Mutating a minibinder against a bacterial cupin

The target was a bacterial cupin, with the sequence: MAKKIDSPSKVECVGNKPKIIQEYIGLVNSQTTDLSIAQMDSPGGWSEPGQRPEFDEYTLVLNGRLKVETEDEIIYVNKGEAIITYSGEWVRYSTPEKDGAQYVAVCMPAFRPETAHRDDPAVL

The starting minibinder was: GKRSREEERALEEFQEFVQANENQAQSFIKQLRGGSGGDGALSPEQKRRLTEWFFTVRMESFRFYLSENPQFATPEFKKEFEEFLRRLEKKLKQ

In silico complex, binder last:
């Protein structure tokens, strides 16, 4: 039986600046474990720590440009483009340009903060 | 003299970071009390998950901020952030 999701839950994102994450499907809004679907509004100059997640992530950029750093390269994902990042591989996201970016991310399995395995800064 | 200029800027920058976190905390409290989501009241389990998520992310963001801005990694700033989290946690239990 189909289940309509009328609205998302806002969840918090790690980073140097406030970022809006709307979880439509996932652990919080729909109690879904197999995957999560969230829309992000990242401001210009936003960045977060690198991570080695326990999930695959499929990202579709709707507006602006997402910078994706891996161990080997830097990939820019523009409006109308997508990227897949794989479980166990290091990745760091940012939106350095002034207009930021809006994008949809699907995580399989559903995103949890504890499965992101973000870099641990030694200074703390 | 110029004796505190760098210290005054550091405090101003830290207070701006704290203000942003306070604004995010107010939005979060509003959501927990039924101000967002559009589905009416959140279940106790959803509230618990959102709360655990919120505090985990705030702590990680604070650590990230300090790693990118080590000039602010002082006992005073760390104490102020810990007190912010403690006040927020107390407020949520009411």
């Amino acid at each position: 039986m189909a289940k309509k999701i009328d609205s998302p839950s806002k969840v918090e994102c790690v980073g140097n600046k406030p970022k809006i994450i709307q979880e439509y499907i996932g652990l919080v809004n729909s109690q879904t474990t197999d995957l999560s679907i969230a829309q992000m509004d990242s401001p210009g100059g936003w960045s977060e720590p690198g991570q080695r997640p326990e999930f695959d992530e499929y990202t579709l950029v709707l507006n602006g440009r997402l910078k994706v750093e891996t161990e080997d390269e830097i990939i820019y994902v523009n409006k109308g483009e997508a990227i897949i990042t794989y479980s166990g591989e290091w990745v760091r996201y940012s939106t350095p340009e002034k207009d930021g970016a809006q994008y949809v991310a699907v995580c399989m399995p559903a995103f949890r903060p504890e499965t992101a395995h973000r870099d641990d800064p030694a200074v703390l | 003299g110029k004796r505190s200029r760098e210290e005054e800027r550091a405090l101003e920058e830290f207070q701006e970071f704290v203000q942003a976190n306070e604004n995010q905390a107010q939005s979060f409290i509003k959501q927990l009390r039924g101000g967002s989501g559009g589905d009416g009241a959140l279940s106790p389990e959803q509230k618990r998950r959102l709360t655990e998520w919120f505090f985990t992310v705030r702590m990680e963001s604070f650590r990230f901020y300090l790693s990118e801005n080590p000039q602010f990694a002082t006992p005073e700033f760390k104490k102020e952030f810990e007190e912010f989290l403690r006040r927020l946690e107390k407020k949520l239990k009411q």

All structures and binding outcomes here are computational estimates, and none has been measured.

The first step changed the binder's asparagine 21 to arginine and arginine 49 to methionine. The predicted effect was negative. Arg21 formed a salt bridge with target Glu12, and Met49 packed on target Leu27, but binder Trp53 left Glu12 and binder Arg58 lost its hydrogen bond to the target's Cys13 backbone. The starting design remained the incumbent, the best so far.

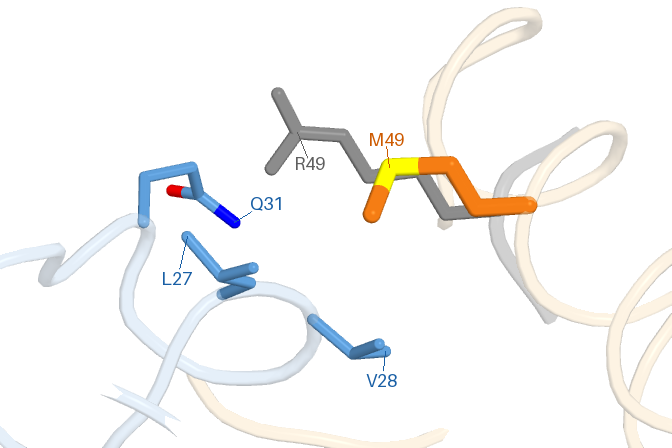
Arginine 49 to methionine near target Leu27, Val28 and Gln31, with the old side chain gray, the new one orange and target residues blue. These views use one predicted model apiece and draw its polar contacts as dashes; only those that persist from model to model count as bonds in the text.

Changing tryptophan 53 to leucine, serine 61 to arginine and arginine 63 to histidine had a strongly negative predicted effect. No reliable binding arrangement emerged. Trp53 had covered a largely nonpolar target patch including Val11, Val28, Phe111 and Pro113, while Ser61 had hydrogen-bonded to the target's Gly15 backbone, where arginine may not fit.

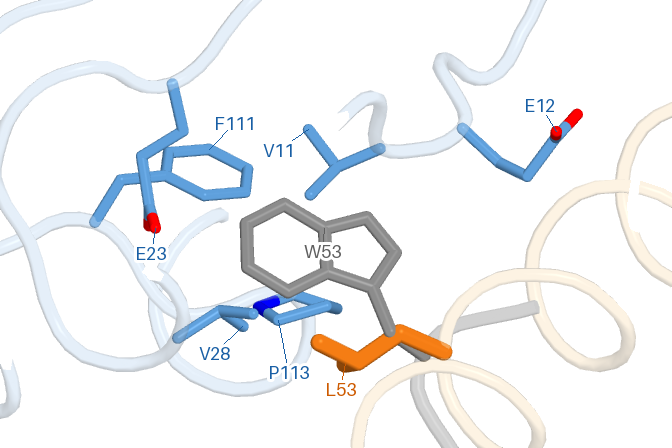
Tryptophan 53 to leucine, overlaid on the earlier pose near target Val11, Val28, Phe111 and Pro113.

Next, glycine 37 became threonine, leucine 50 tyrosine and tryptophan 53 valine. The predicted effect was neutral, and the incumbent stayed. Val53 made no steady contact and Tyr50 only grazed target Val28, but new hydrogen bonds from binder Glu68 to target Ser47 and binder Lys78 to target Leu124 may have compensated. Trp53 was therefore replaceable in this setting.

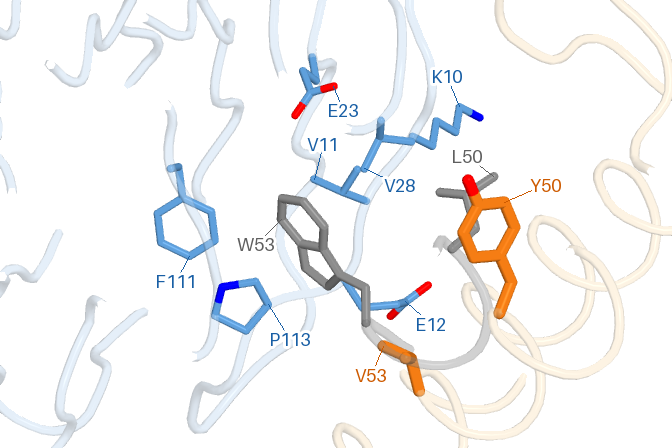
Tryptophan 53 to valine and leucine 50 to tyrosine near target Val11, Val28 and Phe111.

Valine 57 to serine with serine 61 to alanine was also predicted to be neutral, and was not kept. Ser57 touched target Glu12 but no longer Cys13 or Val14, and Ala61 lacked the hydroxyl that had bonded to target Gly15. Both positions apparently tolerated small side chains.

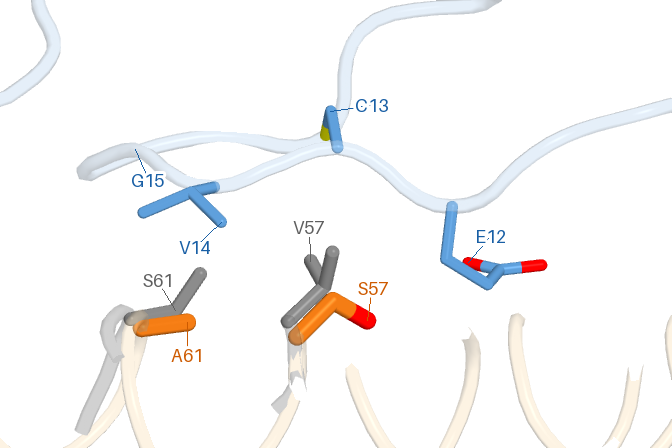
Valine 57 to serine and serine 61 to alanine beside target Glu12 to Gly15.

For serine 61 to isoleucine with phenylalanine 64 to isoleucine, the predicted effect was sharply negative. The complex could not be modelled confidently. Phe64 had rested against target Gly15, Asn16, Ser47, Glu48 and Pro49. A branched side chain may match that surface poorly, and another at 61 may crowd the target backbone.

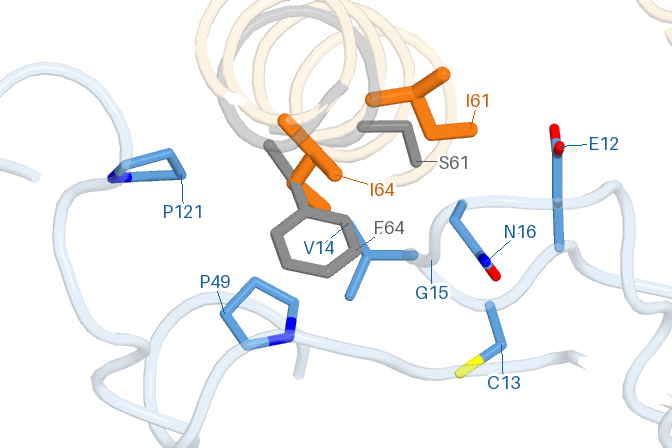
Phenylalanine 64 to isoleucine and serine 61 to isoleucine near target Gly15, Asn16 and Pro49.

Glycine 37 to asparagine and phenylalanine 64 to serine gave a strongly negative predicted effect. Again the binder found no dependable placement. Gly37 had only brushed the target, so losing the broad ring of Phe64 was the likelier cause.

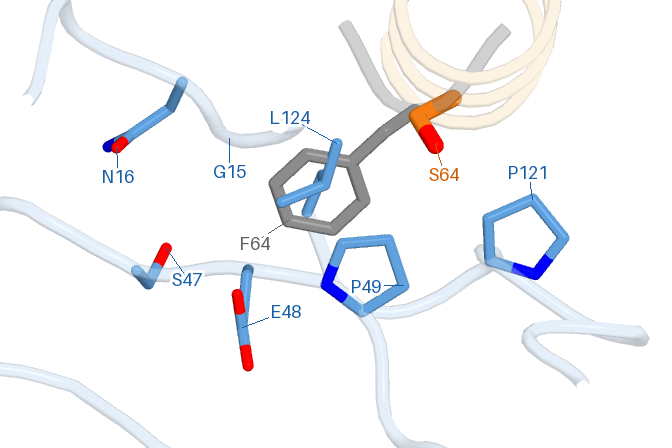
Phenylalanine 64 to serine near target Gly15, Asn16, Ser47, Glu48 and Pro49.

The following step changed glycine 38 to alanine and leucine 42 to tyrosine. Its predicted effect was strongly positive, making this the incumbent. These loop positions had scarcely engaged the target. Now Ala38 formed a backbone-to-backbone hydrogen bond with target Asn29 and packed on Ser30, Tyr42 hydrogen-bonded to target Ser9, and binder Asp39 paired with target Lys3. Alanine is less flexible than glycine, so the pair may have both steadied and anchored the loop.

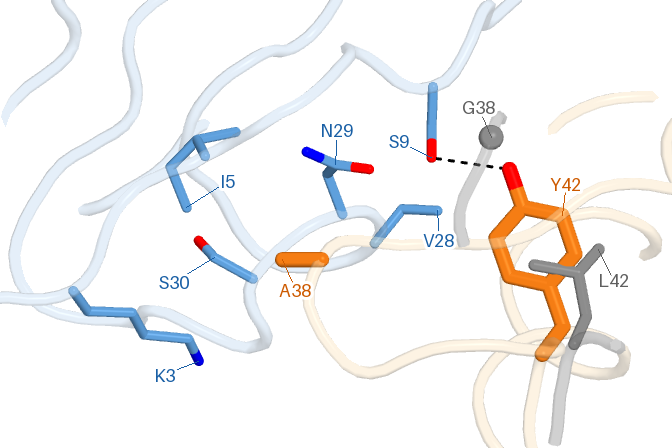
Glycine 38 to alanine and leucine 42 to tyrosine near target Lys3, Ser9, Asn29 and Ser30, with the old binder overlaid on the new pose.

Serine 36 to lysine, threonine 56 to arginine and glutamate 82 to phenylalanine had a positive predicted effect, and all were carried forward. Thr56 had hardly reached target Pro113, whereas the longer Arg56 packed on Pro113 and Glu114. Lys36 stayed peripheral and Phe82 made no steady contact, leaving Arg56 the most plausible contributor.

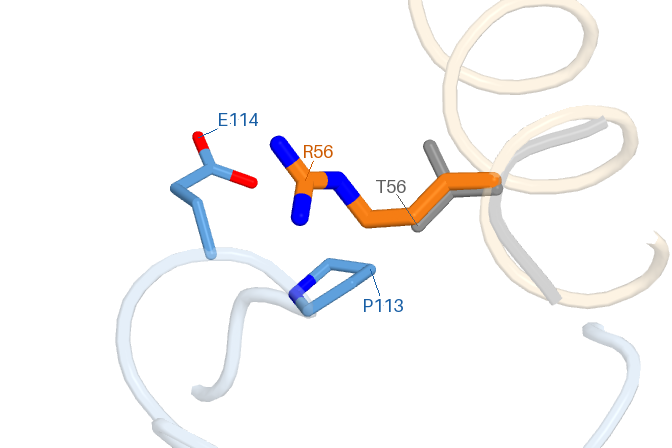
Threonine 56 to arginine beside target Pro113 and Glu114.

With alanine 20 changed to arginine, glutamine 24 to leucine and phenylalanine 64 to valine, the predicted effect was heavily negative. Both 20 and 24 lost their packing on target Pro18, and Leu24 could not replace glutamine's hydrogen bond to target Glu12. Of the target surface under Phe64, valine reached only Pro49.

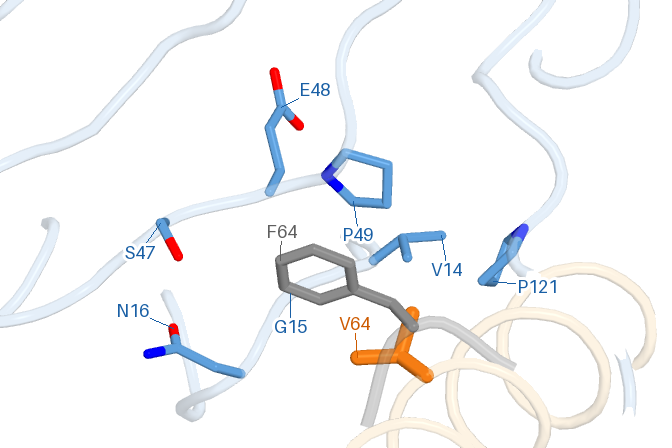
Phenylalanine 64 to valine near target Gly15, Asn16 and Pro49.

Arginine 56 to alanine with phenylalanine 62 to tyrosine produced a large negative predicted effect. Ala56 lost target Pro113 and Glu114, presumably for lack of reach. Tyr62 gave up phenylalanine's packing on target Leu124, a greasy partner that offers little to an added hydroxyl.

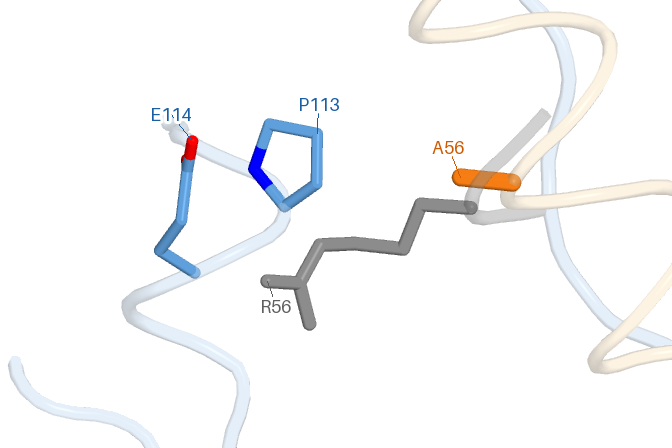
Arginine 56 to alanine beside target Pro113 and Glu114.

Then glutamine 31 became glutamate and phenylalanine 64 leucine. The predicted effect was strongly negative. Glu31, lacking glutamine's amide donor, lost the hydrogen bond to the target's Lys10 backbone. Leu64 kept most of phenylalanine's partners except target Ser47, but the binder loop lost its hydrogen bonds to target Asn29 and Ser9, so the damage extended beyond the mutated sites.

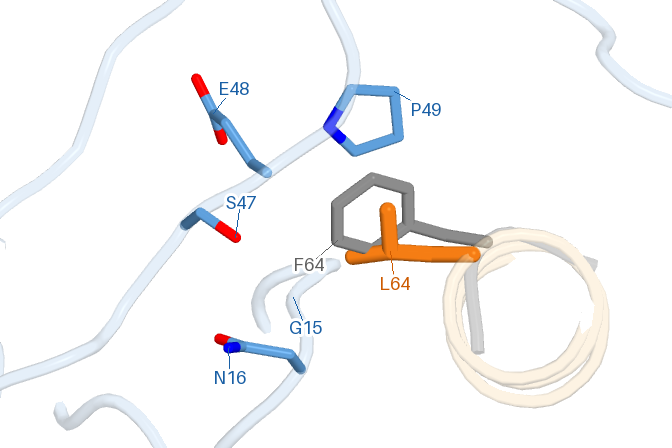
Phenylalanine 64 to leucine near target Gly15, Asn16, Ser47, Glu48 and Pro49.

Lysine 36 to tyrosine and arginine 56 to asparagine were negative in their predicted effect. Tyr36 merely skimmed target Ser7 to Ser9, and Asn56 lost target Pro113 and Glu114, again suggesting that length mattered at 56. Binder Gln46 also lost its hydrogen bond to target Val28.

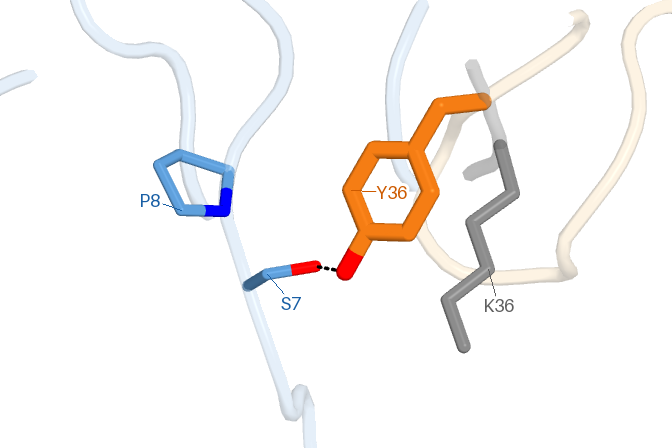
Lysine 36 to tyrosine beside target Ser7 and Pro8.

Valine 57 to alanine and arginine 63 to lysine had a positive predicted effect and entered the incumbent. Lys63 kept arginine's salt bridge to target Asp120 and its packing on Leu124, adding Pro121 and Val123. Ala57 touched only target Glu12, but binder Arg58 regained its bond to target Cys13 and binder Glu60 paired with target Arg118. The smaller residue may have let the helix settle differently.

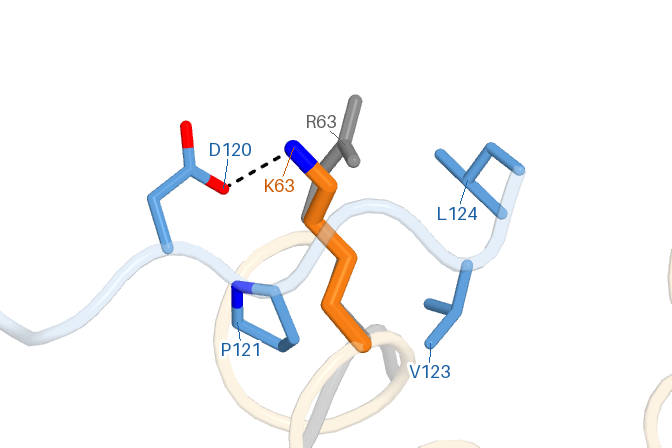
Arginine 63 to lysine beside target Asp120, Pro121, Val123 and Leu124.

Changing phenylalanine 28 to glutamate, glycine 37 to leucine and serine 61 to leucine had a severely negative predicted effect. The modelled arrangement became unreliable. Leucine may have crowded target Gly15, as suspected for arginine and isoleucine at 61, though Glu28 also brought negative charge near target Glu12.

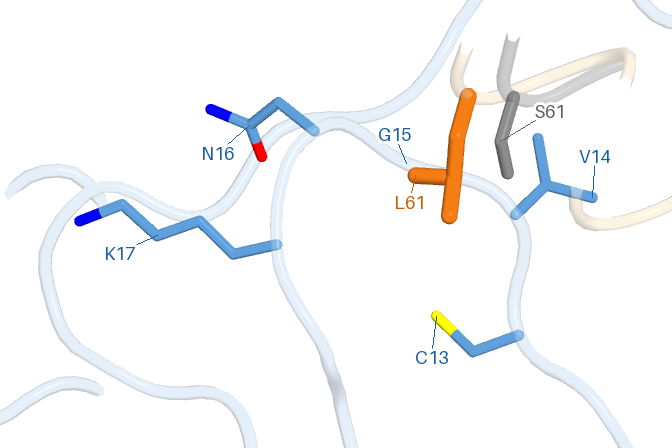
Serine 61 to leucine, overlaid on the earlier pose beside target Cys13 to Lys17.

The predicted effect of glutamine 24 to arginine, tryptophan 53 to tyrosine and alanine 57 to valine was neutral, so the incumbent stood. Arg24 formed a salt bridge with target Glu12, and Val57 regained target Cys13 and Val14. The smaller ring of Tyr53 held target Val11, Val28 and Pro113 but lost Leu27 and Phe111. Gains and losses seemed to cancel.

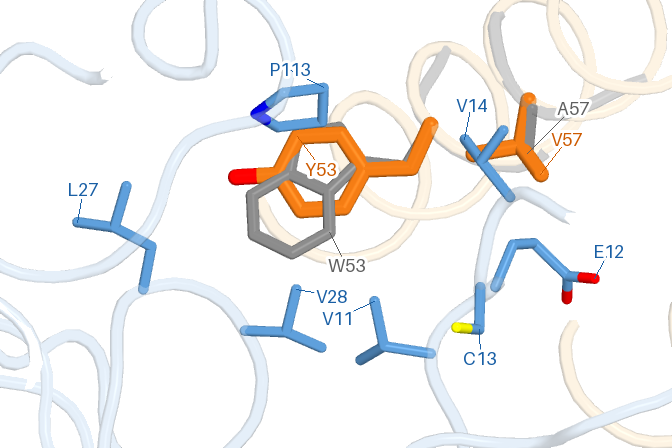
Tryptophan 53 to tyrosine and alanine 57 to valine near target Val11 to Val14, Val28 and Pro113.

Phenylalanine 28 to methionine, glutamine 31 to leucine and arginine 49 to lysine gave a negative predicted effect. Met28 packed on target Glu12, but Leu31 could not hydrogen-bond to target Lys10. Lys49 only grazed target Leu27 and Val28, where arginine had packed despite the like charge of target Arg112 nearby.

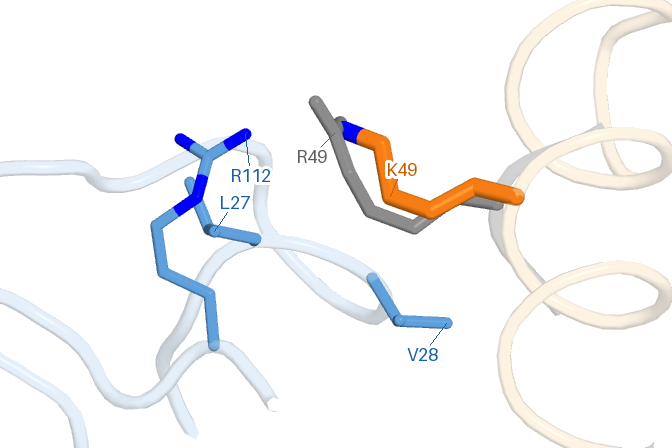
Arginine 49 to lysine near target Leu27, Val28 and Arg112.

For tyrosine 42 to glutamine with alanine 57 to tryptophan, the predicted effect was strongly negative. Trp57 spread over target Val11 to Val14, Phe111 and Pro113, yet Gln42 lost target Ser9 and binder Ala38 lost target Asn29 and Ser30. The extra packing apparently could not make up for the released loop, and its bulk may itself have been unfavorable.

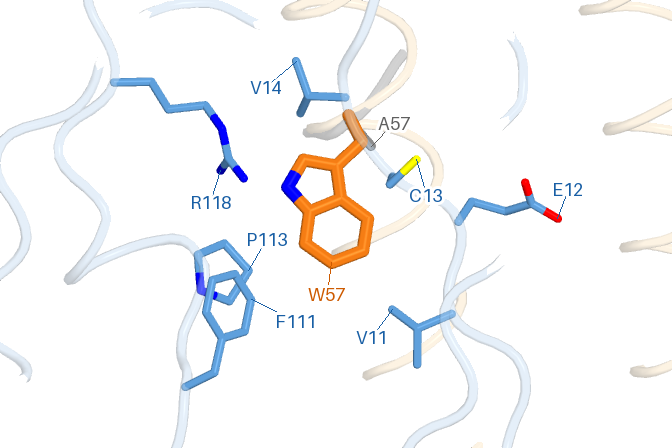
Alanine 57 to tryptophan near target Val11 to Val14, Phe111 and Pro113.

The best design overall, predicted to bind far better than the start, carried Lys36, Ala38, Tyr42, Arg56, Ala57, Lys63 and Phe82: GKRSREEERALEEFQEFVQANENQAQSFIKQLRGGKGADGAYSPEQKRRLTEWFFRARMESFKFYLSENPQFATPEFKKEFFEFLRRLEKKLKQ

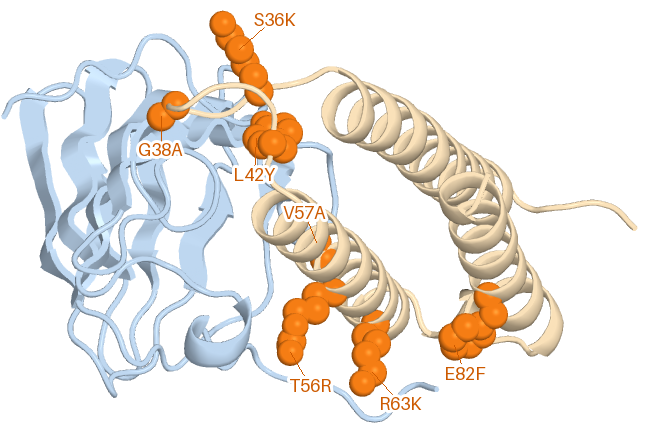
The final complex, with the target pale blue, the binder pale orange and side chains that differ from the start as orange spheres.

Because mutations always came in groups, preferences at single positions are inferences. The predictions favor an interface carried by the binder's second helix: phenylalanine at 64 against the target's Gly15 and Pro49 region, a small residue at 61, a small or modest one at 57, long arginines at 49 and 56, and lysine at 63 beside target Asp120. Trp53 covers the nonpolar patch around target Val28, although variants with tyrosine or valine there held level.

Around that helix, the predictions favor Gln31 bonding to the target's Lys10 backbone, and Ala38 with Tyr42 fastening the loop to target Asn29 and Ser9. They argue against bulk at 61, replacing Phe64, shortening Arg56, and trading the hydrogen bonds of Gln31 or the loop for extra packing elsewhere.